# A helical minibinder against a DinB-like protein from Chitinophaga

A phenylalanine ring lies at the center of this site on a DinB-like domain-containing protein from Chitinophaga, and all three helices of a 65-residue minibinder reach toward it. Nothing here has been made or assayed: structures and outcomes alike are computed.

Target sequence: MEQIILPFSLDKRLRVQHLALGEIIEPVSQQQLQTEVRPGKWTAFENAAHLAAFHDVYKKRIERMLQENAPAFEPYVWQQDAIFANFKGMTKEALLDRYVDDRNALLALVDGISEEDLQRTGVHGVYGRFTIVQWLEMFVLHEAHHLFTIFQLIHVRPA

Starting binder: MTAREKFFDYLAAQGWAVDDLSEEERREIYEAFQRLLRRIFASEEGEFSVEELDEYVLRYLAMMQ

Predicted structure:
Amino acid sequence: MEQIILPFSLDKRLRVQHLALGEIIEPVSQQQLQTEVRPGKWTAFENAAHLAAFHDVYKKRIERMLQENAPAFEPYVWQQDAIFANFKGMTKEALLDRYVDDRNALLALVDGISEEDLQRTGVHGVYGRFTIVQWLEMFVLHEAHHLFTIFQLIHVRPA
Amino acid sequence: MTAREKFFDYLAAQGWAVDDLSEEERREIYEAFQRLLRRIFASEEGEFSVEELDEYVLRYLAMMQ
């Protein structure tokens, strides 16, 4: 079955899924969010900062797919992401504000994409060639994964 | 096995300490997870019944498998 418009469920998730972060972390202190729960794994706050920084990664990927023919994207390397490094130093309140603002900027970009341009593609180095619609599906899946990781780090402790 | 039982079995399999949680703690954690799932499955409009939220828990855990 061919996809020629943004699916209703994807569009809905893009607009509301990110609001879960504030709901999960608002009652939790900055100090708790920054506490290492599992050795060698990101804290809840680092996961949140990653999600916030990932908006820039995806906005740039979408912009290139609109401007170039099937661009190839390098794997994301969090150690090289200066935005992520900066966000890890923010307060919870500043990070949440930035997360929402950057989501709104991403949504404004996506809302401006014509039906024809939604079929434009980019190449993931591991998973292959995907349309902008499929890239956005991967975006919300990746976000849900990190939201659930944050939930676990807040609500349960290692055995 | 109920959706809640499967949820806590999943957490145990991930290495989380769930056996010492009181019934009240389990209920509170599970209800918080169901609220998260409302955002993840936001394609479904309106209020969710308890049975509908349990169904989404099962779907999400199957995706994580």

That ring is the target's F148, contacted by binder F7, Y10, F33, L36 and Y60. Nearby, binder W16 nestles against target V37, R38 and the stretch from Q152 to P158. Binder R39 and E45 form salt bridges with target E23 and K12, respectively. Each round makes one change to the template, the best binder so far, and is judged against it.

## The charged rim and neighboring nonpolar contacts

Round 1 changes R to F at position 39, in helix 2, and is predicted to impair binding. The arginine lies against target L19 and A20 while pairing with E23. The ring touches all three and adds V16, but cannot form a salt bridge, a loss the extra packing apparently fails to repay.

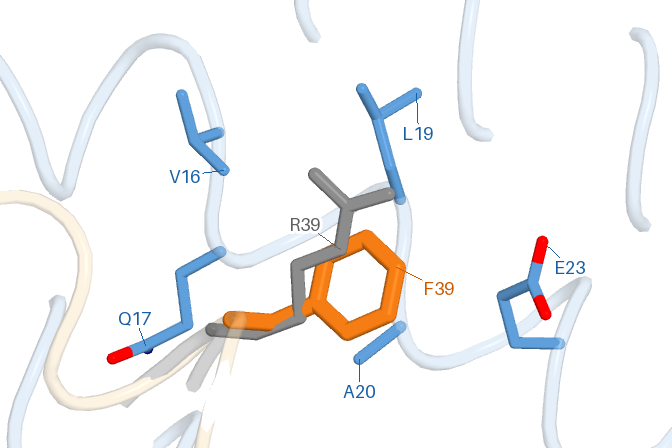
R to F at position 39 near target V16, L19, A20 and E23, with the old side chain gray, the new one orange and target residues blue. These views use one predicted model apiece and draw its polar contacts as dashes; a bond that most other predictions lack is treated as absent in the text.

In round 2, I to T at position 40 is computed to be unfavorable. Isoleucine packs from helix 2 against target A144, whereas threonine cannot be placed with confidence. A hydroxyl is probably a poor partner for the alanine's methyl group.

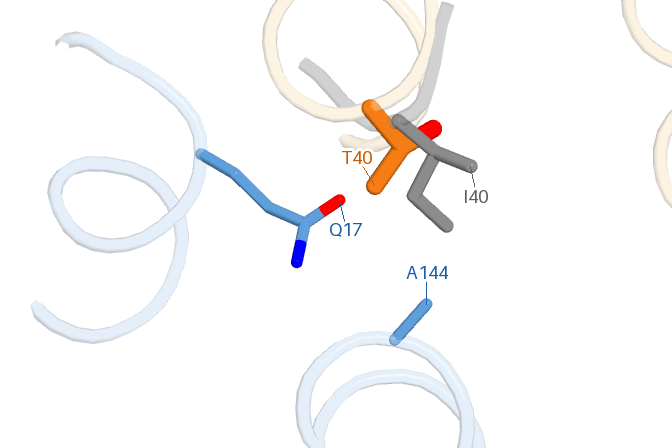
I to T at position 40, beside target Q17 and A144.

Round 3, E to Q at position 45, is expected to reduce affinity. This loop glutamate pairs with target K12, while glutamine holds no steady contact. Their shapes are similar, which suggests that charge is what matters.

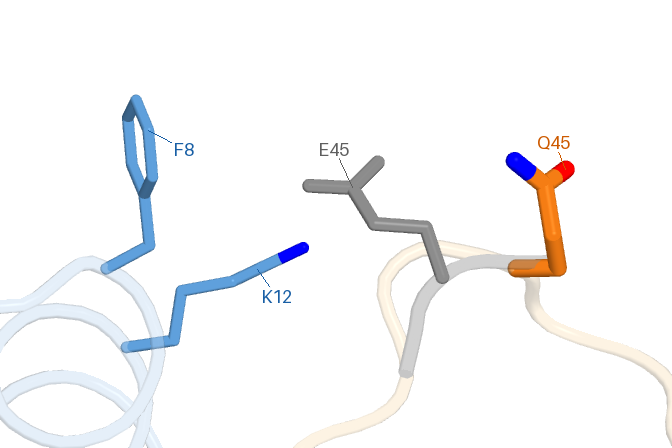
E to Q at position 45, near target F8 and K12.

Changing Y to W at position 10 in round 4 is predicted to destabilize the complex. Tyrosine rests on target F148 from helix 1. The larger indole may not fit there, though its placement is too uncertain to tell.

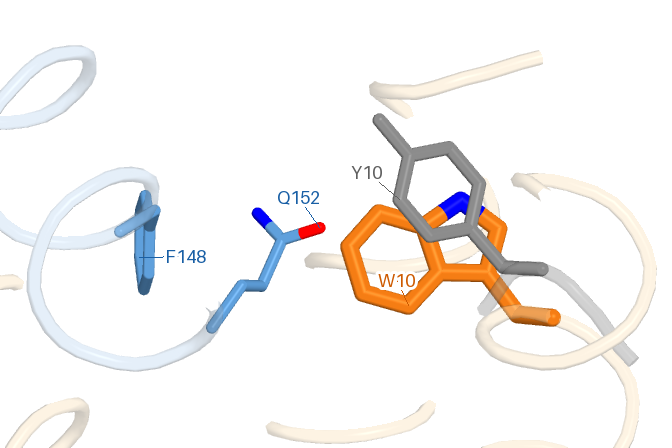
Y to W at position 10, with target F148 and Q152.

Round 5 makes R to E at position 39 and is predicted to impair binding severely. No reliable pose replaces the arginine's packing and salt bridge, and repulsion from target E23 is a likely cause. The starting binder remains the template.

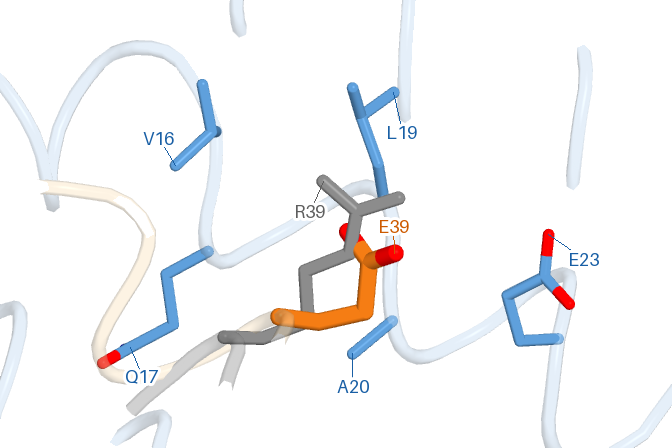
R to E at position 39, facing target L19, A20 and E23.

## The aromatic face at F148 and F151

Round 6 changes A to S at position 32, which is computed to be favorable. Both small side chains pack from helix 2 against target F151, so the contacts do not explain the gain. S32 enters the template.

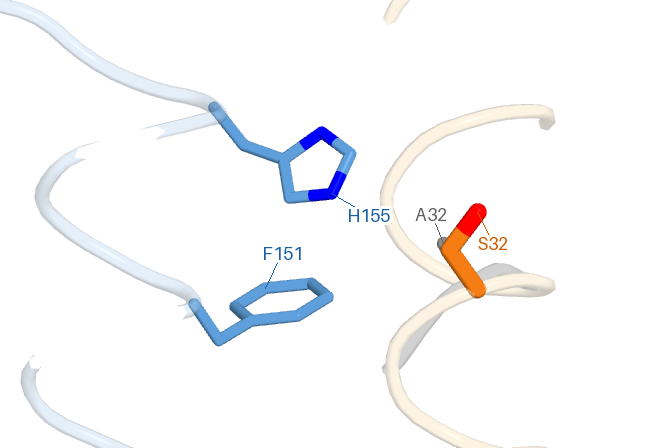
A to S at position 32, next to target F151 and H155.

In round 7, L to F at position 53 is predicted to stabilize the complex greatly. Leucine, in helix 3, has no steady target contact, but phenylalanine reaches A144 and F148. The pose shifts: binder Y60 leaves F148, I40 meets target Q17, and Y56 packs on target L141 and hydrogen-bonds to R13. Ring-to-ring packing and the reseated helix may both contribute, and F53 is carried forward.

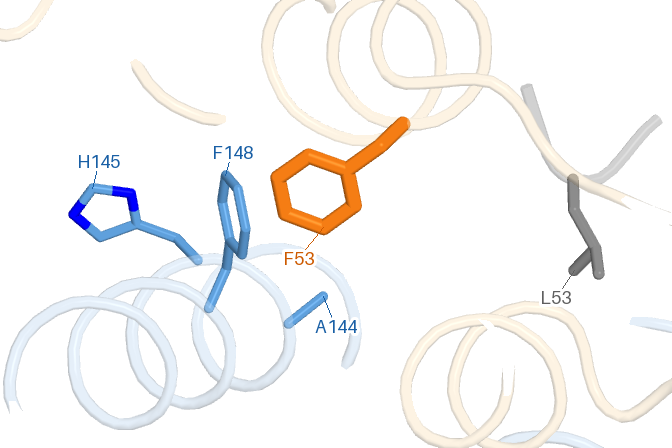
L to F at position 53 near target A144, H145 and F148, with the old binder laid onto the new pose.

V to I at position 50, in round 8, is expected to enhance affinity. Valine makes no lasting target contact, whereas isoleucine, one carbon longer, extends from helix 3 to F148. Binder M63 also gains target M138, while V57 loses target H145. Fuller nonpolar cover of F148 plausibly accounts for the benefit, and I50 joins the template.

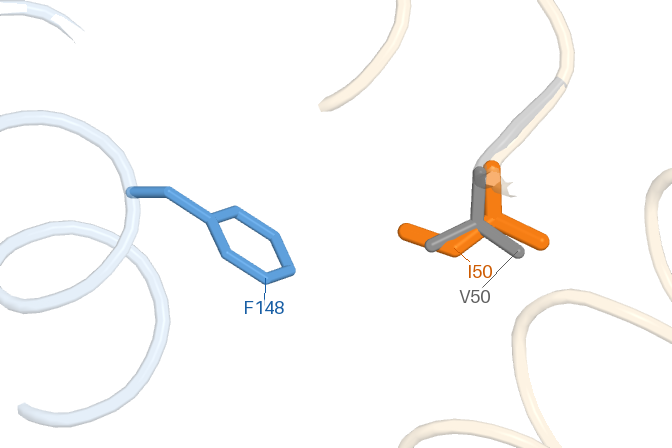
V to I at position 50, beside target F148.

## The end of helix 2 and the target helix opposite

Round 9 changes F to W at position 41 and is computed to be highly unfavorable. Either ring only grazes target R13, but binder Y56 loses its hydrogen bond to that arginine, while L36 gains target I24. The added bulk may disturb neighboring binder side chains.

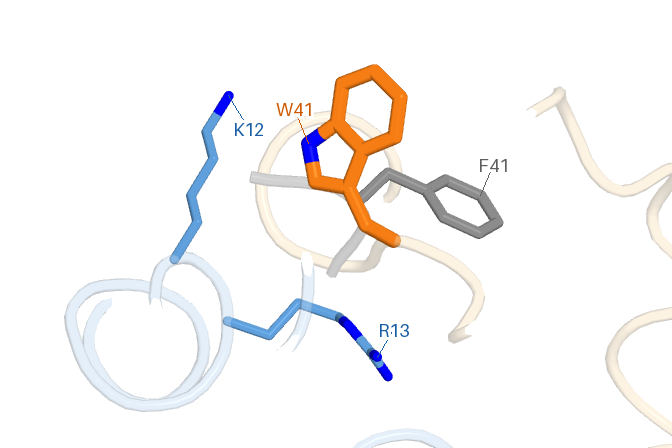
F to W at position 41, near target K12 and R13.

With R to K at position 39, round 10 leaves predicted binding essentially unchanged, and the template keeps arginine. Lysine preserves both the packing on target L19 and A20 and the salt bridge to E23. Alongside rounds 1 and 5, this points to a need for positive charge on a long side chain.

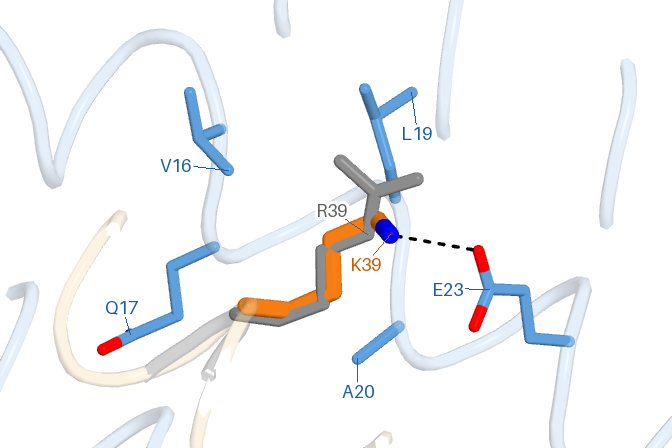
R to K at position 39, with target L19, A20 and E23.

Round 11, I to V at position 40, is computed to be neutral and is not adopted. Valine gives up target Q17 but keeps A144. Since valine and threonine are nearly the same size, the penalty in round 2 probably comes from polarity.

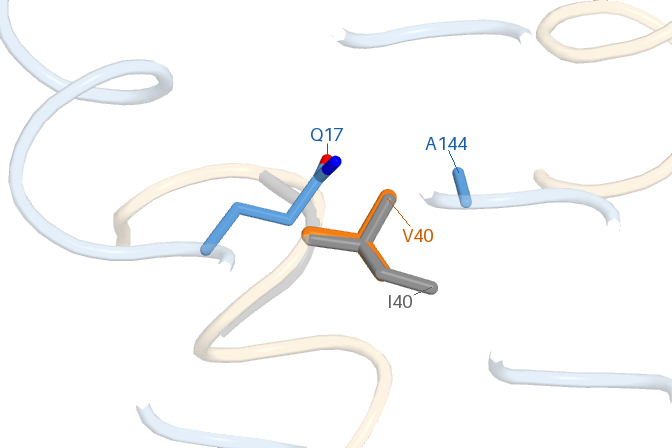
I to V at position 40, near target Q17 and A144.

In round 12, A to W at position 42 is expected to reduce affinity. In the template, this loop alanine sits against target K12 and R13. Tryptophan keeps K12 but trades R13 for F8, and binder Y56 gains a hydrogen bond to target Q17. Despite the new contacts, the spot seems better suited to a small residue.

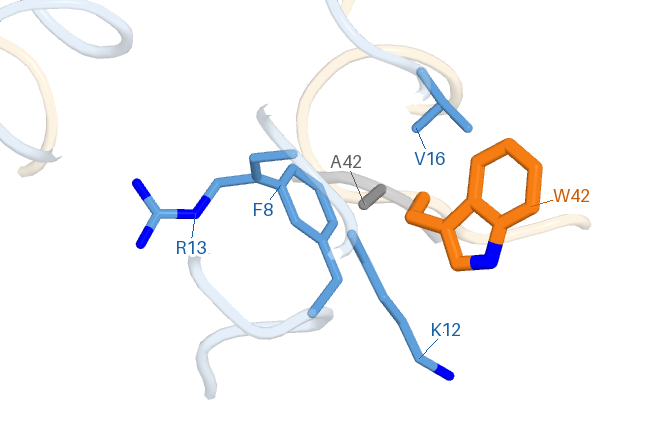
A to W at position 42, among target F8, K12, R13 and V16.

## Side chains around F148

Round 13 changes F to L at position 33, with little predicted effect on binding, and phenylalanine stays. Leucine packs from helix 2 on the same target rings, F148 and F151, so aromaticity appears optional here. Elsewhere, binder W16 loses its hydrogen bond to target Q152, while the backbone of M64 gains one to target Y127.

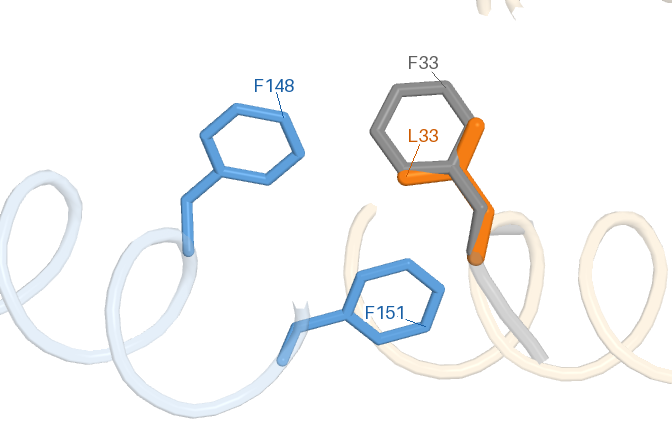
F to L at position 33, against target F148 and F151.

F to V at position 53, in round 14, is predicted to destabilize the complex. Valine still touches target F148 but no longer A144, and binder F7 loses F148. Like the original leucine, it probably lacks the broad face that a ring offers.

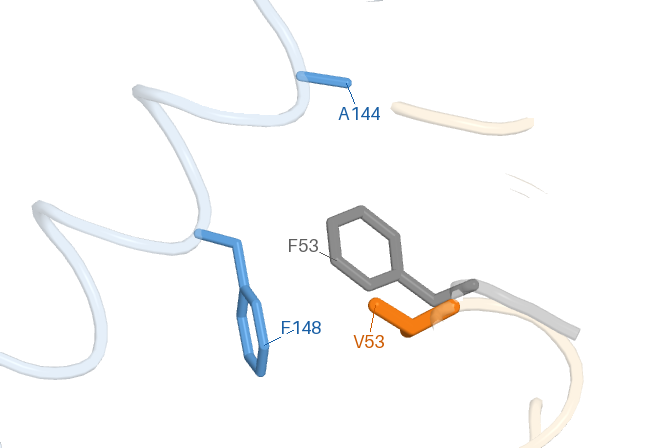
F to V at position 53, with target A144 and F148.

Round 15, I to S at position 50, is expected to reduce affinity sharply. Serine loses touch with target F148 and the pose shifts. Binder F53 leaves A144 and F148, I40 leaves Q17, and Y60 returns to F148. A nonpolar side chain at position 50 seems to support the arrangement reached in round 7.

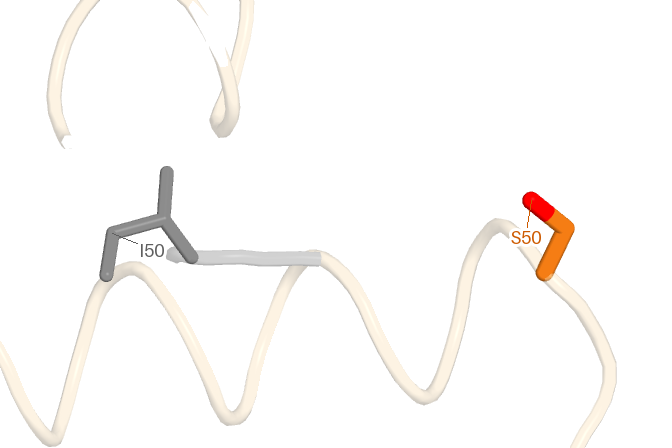
I to S at position 50, with the old binder laid onto the new pose and no target residue close enough to draw.

Round 16 makes F to Y at position 53, and computed affinity stays about level, so phenylalanine is retained. Tyrosine keeps target F148 but, like valine, loses A144. This suggests that an aromatic ring against F148 matters more than touching the alanine.

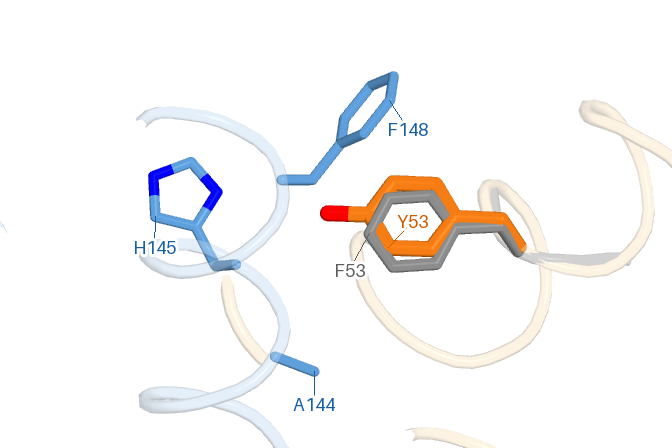
F to Y at position 53, near target A144, H145 and F148.

## The margins of the interface

In round 17, A to E at position 42 is predicted to destabilize the complex markedly. Glutamate keeps the contacts with target K12 and R13 and adds a hydrogen bond to the R13 backbone, yet forms no salt bridge. Binder R39 trades target L19 for Q17. Crowding, as with tryptophan, and the cost of stripping water from a carboxylate may outweigh the new bond.

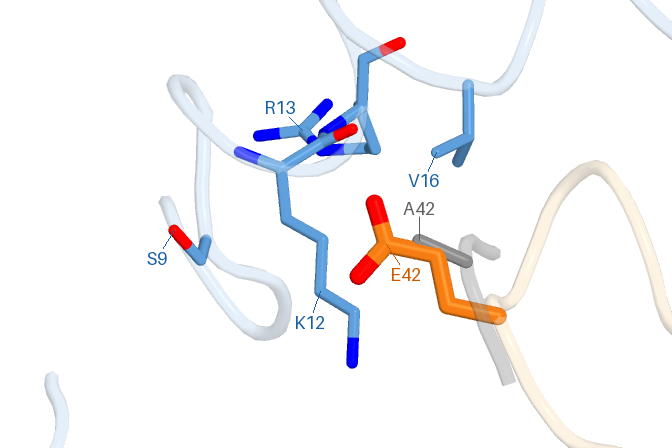
A to E at position 42, beside target S9, K12, R13 and V16.

Round 18 changes Q to Y at position 14, in helix 1, and is computed to make no appreciable difference, so glutamine remains. Both residues hydrogen-bond to target R38 through their backbone, which presumably makes the side chain unimportant.

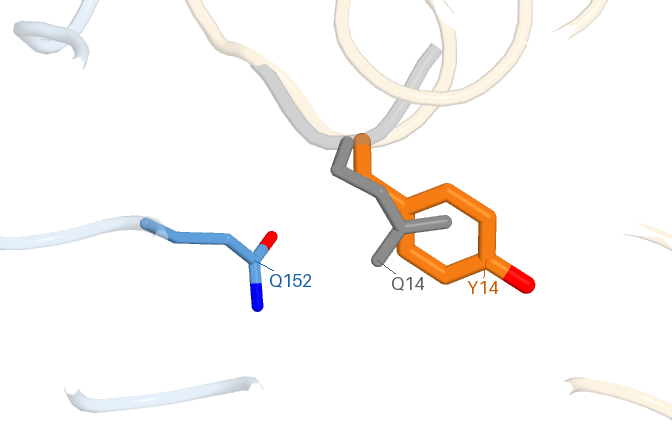
Q to Y at position 14, near target Q152.

## The whole interface

The best design is the template from round 8, carrying S32, I50 and F53. Its interface is modelled with confidence, and it is predicted to bind far better than the starting binder.

Final binder: MTAREKFFDYLAAQGWAVDDLSEEERREIYESFQRLLRRIFASEEGEFSIEEFDEYVLRYLAMMQ

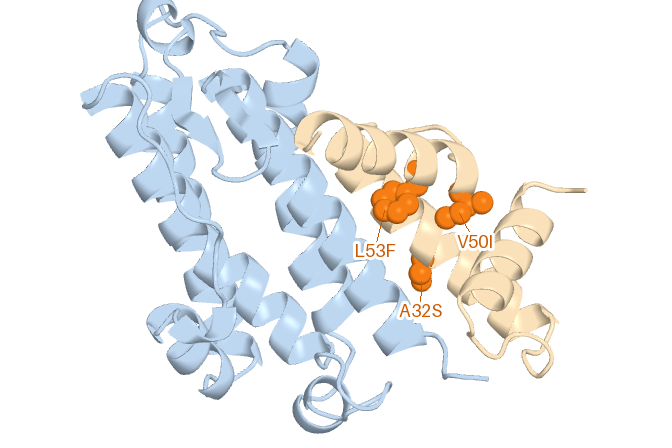
The final complex, with the target pale blue, the binder pale orange and side chains that differ from the start as orange spheres.

The predictions favor a close nonpolar collar around target F148 and F151: an aromatic ring at binder position 53, isoleucine at 50, phenylalanine or leucine at 33, and tyrosine over tryptophan at 10. They prefer serine to alanine at 32, for reasons that remain unclear. Binder F7, L36, W16, Y56 and Y60 also carry the modelled interface, though none is varied here.

At the rim, they favor arginine or lysine at 39 opposite target E23, isoleucine or valine at 40, alanine at 42 and glutamate at 45. They disfavor removing or reversing those charges, polar side chains at 40 or 50, valine or leucine at 53, tryptophan at 41 or 42, and glutamate at 42, even with positive target residues close by.